Mutating a nanobody against a Nocardioides WXG100 family type VII secretion target

Target sequence: MTVNLTHDSMRRAIAALAKASHQLAEDSARADLRVTAFLDSGWSGVAAERFDEAWQEWKTAAEQVQDGLTSMSELVKAAHADLVHQDDESQRRLDSLAQRLVDRLG

Starting nanobody, numbered sequentially along the chain: EVQLVESGGGLVQAGESLRLSCAASGSSISSAIAGWYRQPPGKQREGVAAINKSGFTLYAESVKGRFAISKANAKNTVYLQMNSLRPEDTAVYYCKVFLDGVDYWGQGTQVTVSS

Backbone model:
């Protein structure tokens, strides 16, 4: 059914967005451990200061992307929950109407 | 402005355990990325462990299975549980917290592991 395909697509999208967020967080943390050790190696001067500033900016941007992916996953999850609720409610209304029609004819 | 204070270091025998604490003040660290770094005598500082706001942890290969990082948001504190300590774990251990685009560092705590 078309509704079942929509549910599967939404579930896959939720999972894919969450996985992308976790993967970026993992890669960022791994990179930060290595970059921090490099900056502590005694490298100094204007070039080292500029690199450190750029790295802090990059970490901030990566965190914003992680948060955005998580937020998109949560939005799809909320939309999916709403779709499930509406489908159940519509089916109950149809069943109720059908039963009232049967009772009248009967 | 975040202030970090490490504690829990000391002198221990090989095979023993220590737990380091990094108490944060000035801001909540619940959204922070936290990590532990160490500087062995005469060597450059190296990364030991990190934990992000979602609780994902990462460890240096040399400490995997022996060390565990955790973050207690209610106490605004980051921990490093160090088990099965070896003489090569001897170092000054530093806490780092990344919050709101800024890295904050503690003062360091000495860990010495004797044979």
């Amino acid at each position: 059914m078309t509704v079942n395909l929509t549910h599967d697509s939404m579930r896959r999208a939720i999972a894919a967005l969450a996985k992308a967020s976790h993967q970026l967080a993992e890669d960022s943390a791994r990179a930060d451990l290595r970059v921090t050790a490099f900056l502590d190696s005694g490298w100094s001067g204007v070039a080292a200061e500029r690199f450190d500033e750029a790295w802090q900016e990059w970490k901030t941007a990566a965190e914003q992307v992680q948060d955005g992916l998580t937020s998109m996953s949560e939005l799809v999850k909320a939309a999916h929950a709403d779709l499930v609720h509406q489908d159940d409610e519509s089916q109950r209304r149809l069943d109720s109407l059908a039963q009232r029609l049967v009772d009248r004819l009967g | 402005e975040v202030q970090l204070v490490e504690s829990g270091g000391g002198l221990v025998q090989a095979g023993e355990s220590l737990r380091l604490s990094c108490a944060a003040s000035g801001s909540s660290i619940s959204s922070a990325i936290a990590g532990w770094y160490r500087q062995p005598p005469g060597k450059q500082r190296e990364g030991v462990a990190a934990i992000n706001k979602s609780g994902f942890t990462l460890y240096a290969e040399s400490v995997k299975g022996r060390f565990a990082i955790s973050k207690a948001n209610a106490k605004n504190t980051v921990y490093l549980q160090m088990n099965s300590l070896r003489p090569e774990d001897t170092a000054v251990y530093y806490c780092k917290v990344f919050l709101d685009g800024v890295d904050y560092w503690g003062q360091g705590t000495q860990v010495t592991v004797s044979s």

The structures and outcomes described here were all predicted by computer, and no binding was measured.

1. F98L, in the nanobody's CDR3, reduced predicted binding. Phe98 had packed against the target's Lys59, and the leucine variant could not be placed on the target with confidence. A flat ring may cover the long lysine side chain better than a smaller, branched group does. The starting design remained the baseline.

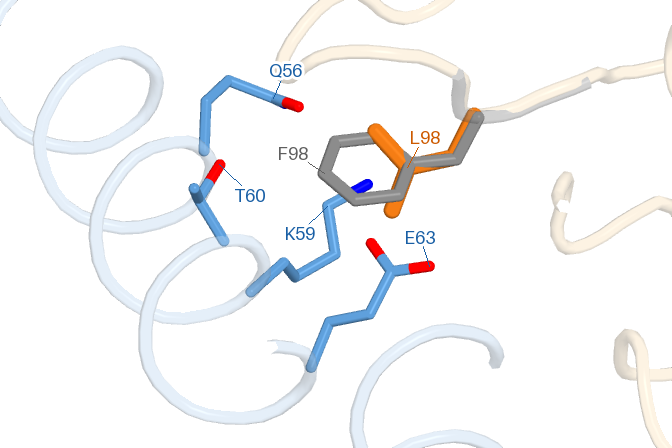
F98L laid onto the earlier pose near target Gln56, Lys59, Thr60 and Glu63, with the old side chain gray, the new one orange and target residues blue. Here and below, any dashes link polar atoms that lie close in one sampled model; some don't hold up in repeat predictions, and the text doesn't count them.

2. D103E, also in CDR3, was expected to give a weaker binder and was dropped. Asp103 had formed a salt bridge with target Lys59 and a hydrogen bond with target Gln56, while lying near the like-charged target Asp32. Glutamate kept the charge but yielded no reliable pose, suggesting that its extra methylene put the carboxylate in a less suitable place.

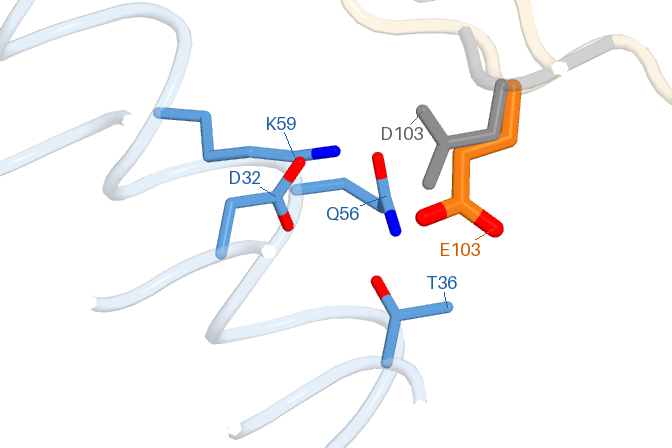
D103E laid onto the earlier pose, with target Asp32, Gln56 and Lys59.

3. With F98Q, predicted binding was reduced, and the baseline stood. The ring that had rested on target Lys59 gave way to a flexible, polar side chain, and the binding mode became uncertain. As with leucine, the missing aromatic surface was a plausible cause.

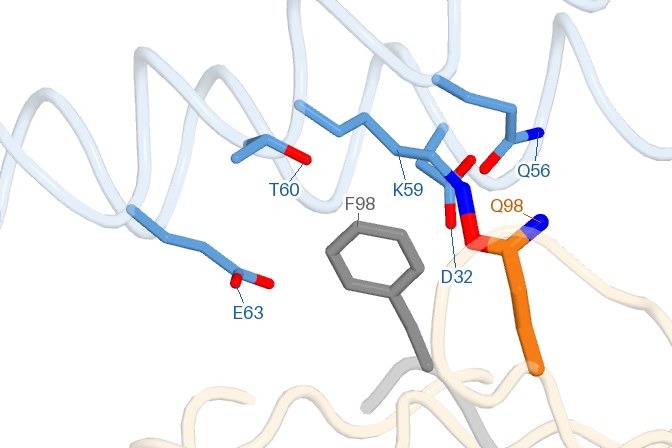
F98Q with target Gln56, Lys59, Thr60 and Glu63.

4. A50I, in CDR2, was expected to reduce affinity and was not kept. Ala50 had only grazed the target's Leu33. A larger hydrophobic group might have filled out that contact, but no dependable complex emerged, so there may have been little room for it.

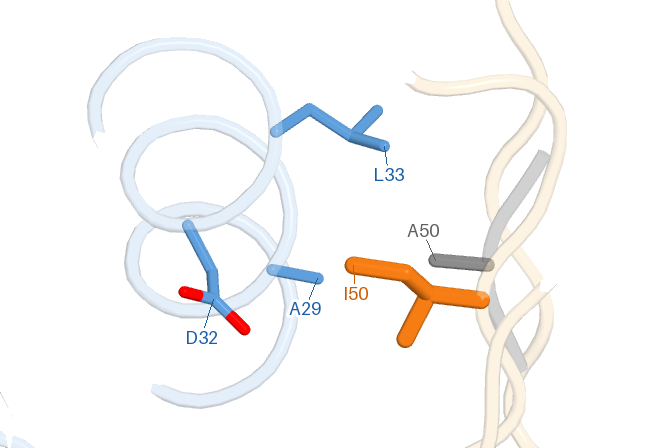
A50I with target Ala29, Asp32 and Leu33.

5. L58W, in CDR2, left predicted binding essentially unchanged. Leu58 had packed against target Ala29, Arg30 and Leu33, whereas the tryptophan lay on Ala25 and Glu26, about a turn earlier in the same helix. The nanobody's Phe56 also lost its contact with target Glu26. The large ring appeared to trade one patch for another, and the baseline kept its leucine.

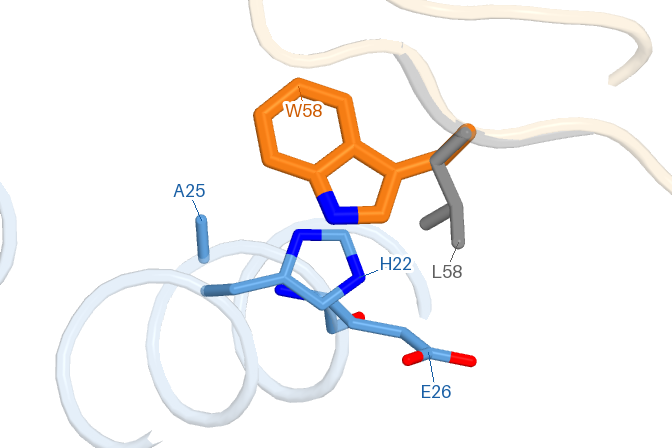
L58W with target His22, Ala25 and Glu26, the old binder laid onto the new pose.

6. The D103T variant was expected to be a weaker binder and was set aside. Threonine can hydrogen-bond, but it has no charge to replace the aspartate's salt bridge with target Lys59. Its pose was too uncertain to show whether the bond to target Gln56 survived.

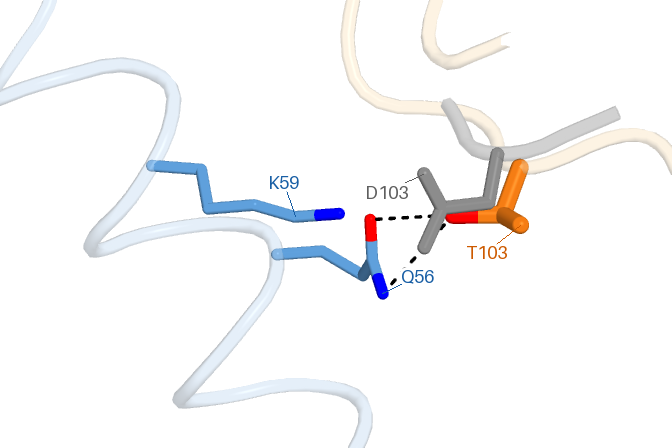
D103T with target Gln56 and Lys59.

7. Predicted binding was reduced by D103Q, which was discarded. The neutral amide removed the possible repulsion from target Asp32, but also the attraction to target Lys59, and no convincing pose was found. Together with the glutamate and threonine results, this suggested that both the length and the charge of aspartate mattered.

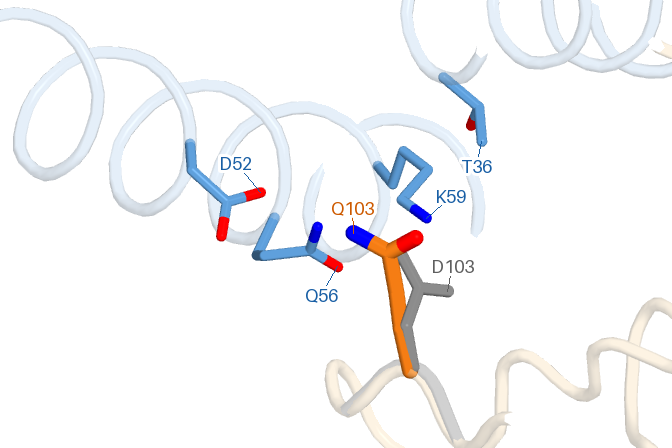
D103Q laid onto the earlier pose, with target Asp52, Gln56 and Lys59.

8. K53I, in CDR2, was expected to reduce affinity, so the starting design stayed as the baseline. Lys53 had formed salt bridges with the target's Glu63 and Asp67, which sit a helical turn apart. The isoleucine variant could not be docked reliably, probably because a hydrocarbon side chain offers nothing to an acidic patch.

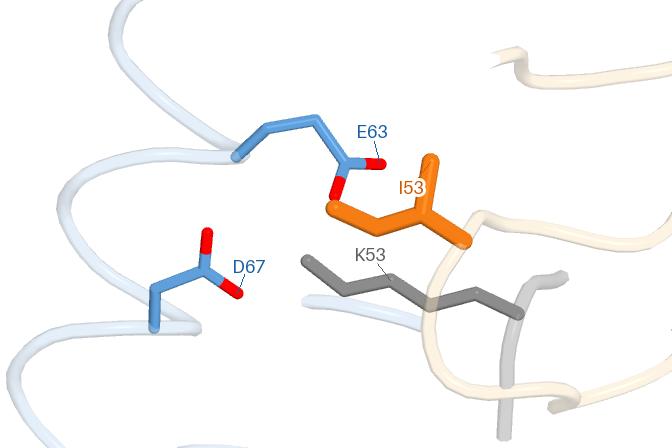
K53I with target Glu63 and Asp67.

9. L58V improved predicted binding and became the new baseline. Valine packed against target Ala29, Arg30 and Leu33, just as leucine had. Elsewhere, the nanobody's Gln44 gained a hydrogen bond to target Ser41, its Lys53 lost the salt bridge to target Glu63, and its Lys64 came near the like-charged target Arg30. These mixed changes did not clearly explain the gain, though the shorter side chain may have let the nanobody settle more comfortably against the helix.

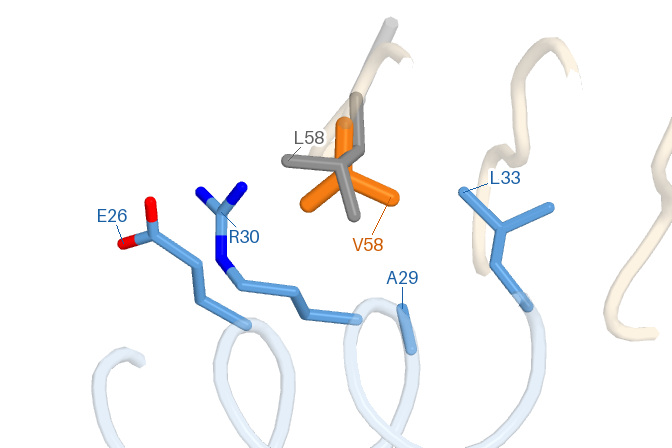
L58V with target Glu26, Ala29, Arg30 and Leu33.

10. V58Q was expected to give a weaker binder, and valine was retained. Glutamine put a polar amide where valine had met target Ala29, Arg30 and Leu33, and the pose was no longer well defined. Since leucine, tryptophan and valine had all been accommodated, hydrophobic character seemed to matter more here than exact size.

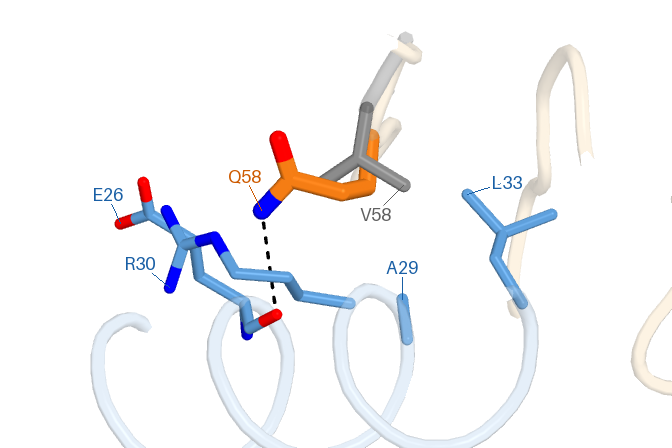
V58Q with target Glu26, Ala29, Arg30 and Leu33.

11. F98L, G101K and D103R, made together in CDR3, greatly reduced predicted binding and were all dropped. In the baseline, Phe98 and Asp103 had both engaged target Lys59, while Gly101 had only brushed target Gln56 and Thr60. The variant had no trustworthy pose. Removing the ring and the carboxylate while adding positive charge near a lysine was probably unfavorable, but the loss could not be divided among the mutations.

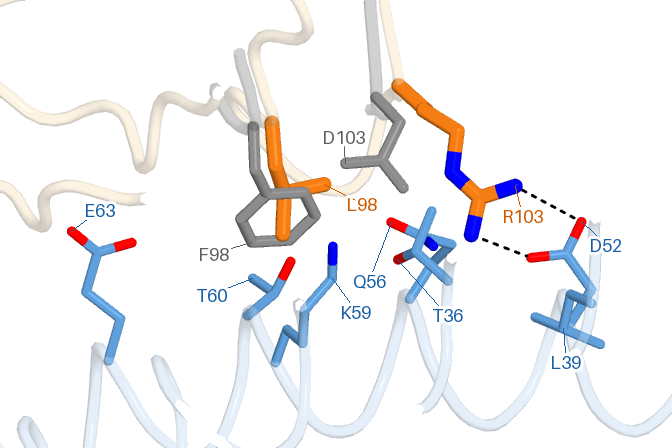
D103R and F98L with target residues including Gln56, Lys59, Thr60 and Glu63.

12. F98L alone, now on the Val58 baseline, was expected to reduce affinity sharply and was not kept. Once again, removing the ring from target Lys59 left the complex unresolved. This mutation was therefore sufficient for a large predicted loss, although that did not show the other mutations of step 11 to be harmless.

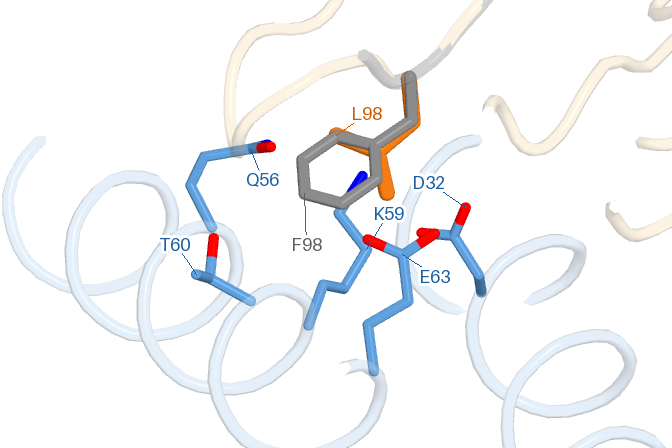
F98L laid onto the earlier pose, with target Gln56, Lys59, Thr60 and Glu63.

13. The F56I variant, altered in CDR2, was expected to be a stronger binder and became the baseline. Phe56 had by then been packing against target His22 and Ala25, and isoleucine kept the contact with His22. The nanobody's Gln44 lost its hydrogen bond to target Ser41. The contacts did not account for the improvement, but an aromatic ring was evidently not needed at this position.

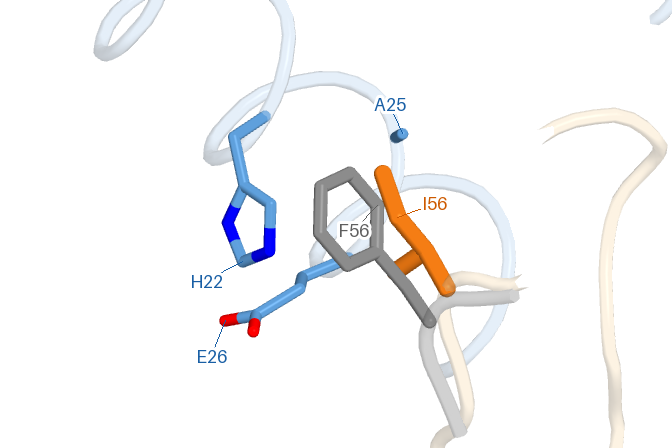
F56I with target His22, Ala25 and Glu26.

14. D103G reduced predicted binding and was rejected. Glycine made no lasting contact with the target, giving up the aspartate's bonds to target Gln56 and Lys59. The nanobody's Lys96 also lost its salt bridge to target Asp32, and its Ala50 lost the packing it had developed against target Leu33. A new hydrogen bond from nanobody Gln44 to the backbone of target Ser41 did not compensate. Asp103 may thus have helped to hold the wider interface in position.

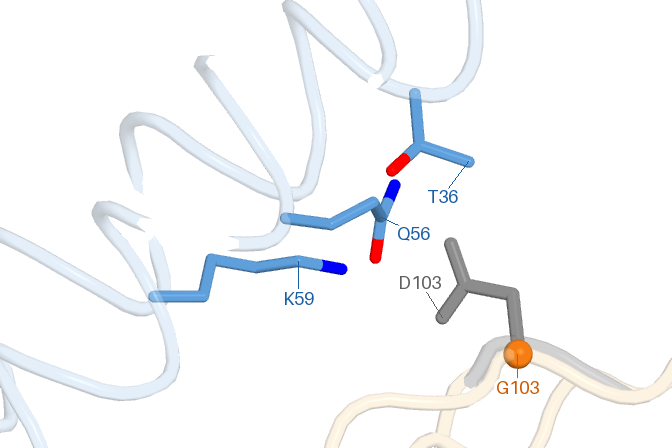
D103G with target Thr36, Gln56 and Lys59.

15. N52T, K53R and F98W together improved predicted binding, and all were carried into the baseline. In CDR2, Asn52 had made only glancing contact with target Ala25 and Gln66, whereas Thr52 packed against Ala25. Lys53 had been paired with target Asp67 alone, whereas Arg53 formed salt bridges with both Glu63 and Asp67 and also packed against Glu63, as its broad guanidinium group would allow. In CDR3, Trp98 kept the packing on target Lys59, extended it to Thr60 and Glu63, and hydrogen-bonded to target Gln56. An indole offers both a larger face than a phenyl ring and an NH donor. Each mutation could have contributed, but none was tested alone.

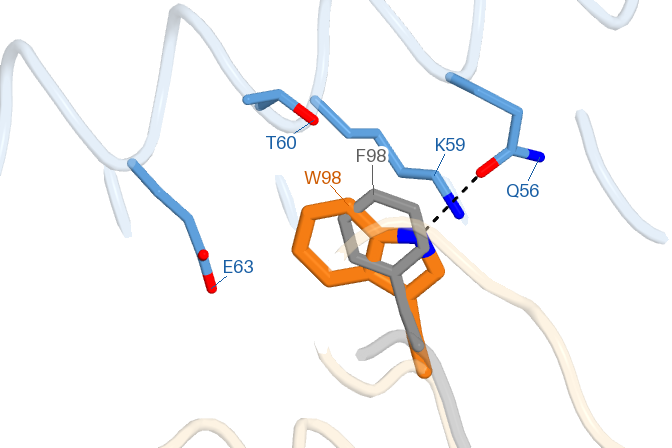
F98W with target Gln56, Lys59, Thr60 and Glu63.

16. With G101P, predicted binding was about the same, and the baseline kept its glycine. Proline, like glycine, lay at the fringe of target Gln56 and Thr60. The nanobody's Asp100 gained packing and a hydrogen bond with target Thr60, and its Trp105 gained packing against target Asp40. CDR3 seemed to tolerate the more rigid backbone, but the added contacts brought no clear benefit.

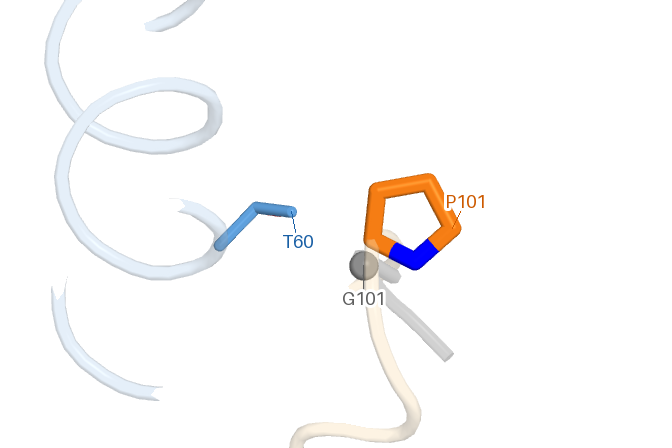
G101P with target Thr60.

17. A50L was expected to reduce affinity and was not adopted. Alanine had packed against target Leu33, and leucine reached Ala29 and Asp32 as well. The nanobody's Tyr37 gained a contact with target Ala37, but its Thr52 came away from target Ala25 and its Lys96 lost a hydrogen bond to target Thr36. Taken with A50I, this suggested that bulk at position 50 disturbed the surrounding fit, even when the side chain itself touched more of the target.

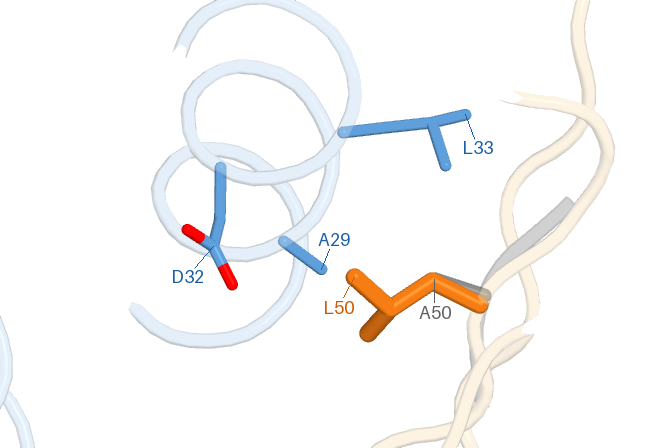
A50L with target Ala29, Asp32 and Leu33.

18. D103L was expected to give a much weaker binder, and the baseline was unchanged. Leucine resembles aspartate in shape but can form neither the salt bridge to target Lys59 nor the hydrogen bond to target Gln56, and it found no stable contact of its own. The nanobody's Arg53 also lost its salt bridge to target Glu63. Shape without the carboxylate was apparently not enough.

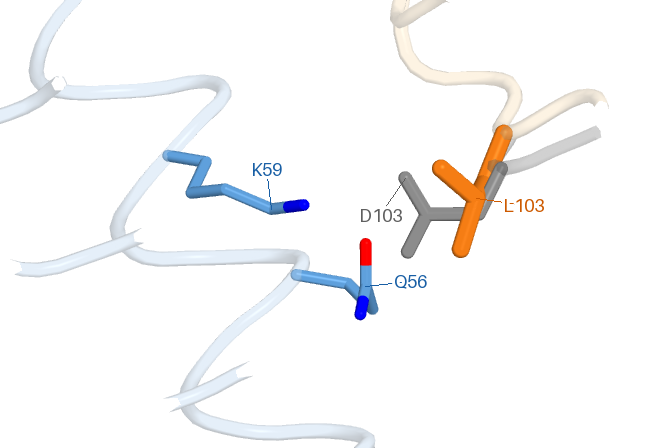
D103L with target Gln56 and Lys59.

19. I33H, in CDR1, made no appreciable difference to predicted binding and was not retained. The nanobody's Ile33 had scarcely reached target Glu63, whereas histidine hydrogen-bonded to it. Nanobody Trp105 gained packing against target Asp40, while nanobody Thr52 lost its contact with target Ala25. The gains and the loss may have offset each other.

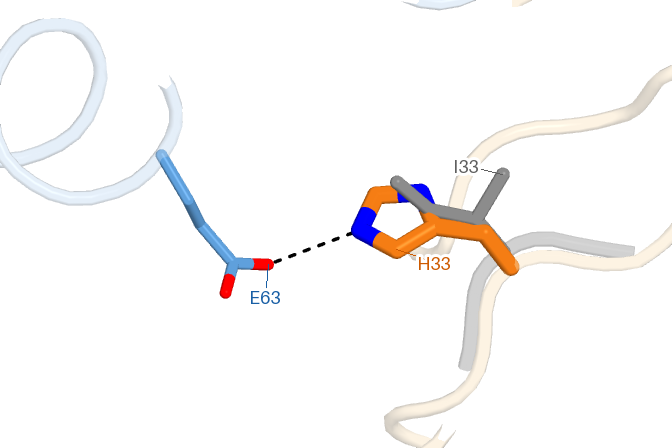
I33H with target Glu63.

The best design was the baseline from step 15, carrying N52T, K53R, F56I, L58V and F98W. It was expected to be a much stronger binder than the starting nanobody, although its modelled interface was only moderately certain.

Final sequence: EVQLVESGGGLVQAGESLRLSCAASGSSISSAIAGWYRQPPGKQREGVAAITRSGITVYAESVKGRFAISKANAKNTVYLQMNSLRPEDTAVYYCKVWLDGVDYWGQGTQVTVSS

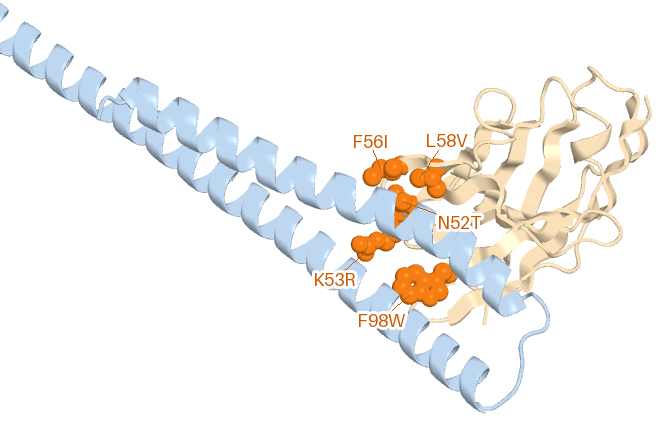
The final complex, with the target pale blue, the nanobody pale orange and the side chains that differ from the start as orange spheres.

On the target helix bearing Gln56, Lys59, Glu63 and Asp67, the predictions favored specific charges and an aromatic ring. Nanobody position 103 needed aspartate, paired with target Lys59 and Gln56, and even glutamate fell short. Position 98 favored a ring over that same lysine, and position 53 a positive charge facing target Glu63 and Asp67. Tryptophan and arginine filled these roles in the best design, although they were only tested together and alongside Thr52.

Along the target helix from His22 to Leu33, the predictions favored modest, mostly nonpolar nanobody side chains: isoleucine at 56, valine at 58 and alanine at 50. The nanobody's Lys96 paired with target Asp32 and Thr36, its framework Tyr37 and Trp105 packed around target Thr36, and its Arg45 paired with target Asp40. These residues were never mutated, so their importance remained untested.

The changes to avoid in the nanobody, by these predictions, were replacing Asp103, removing the ring at 98 or the charge at 53, enlarging Ala50, and putting a polar side chain such as glutamine at 58.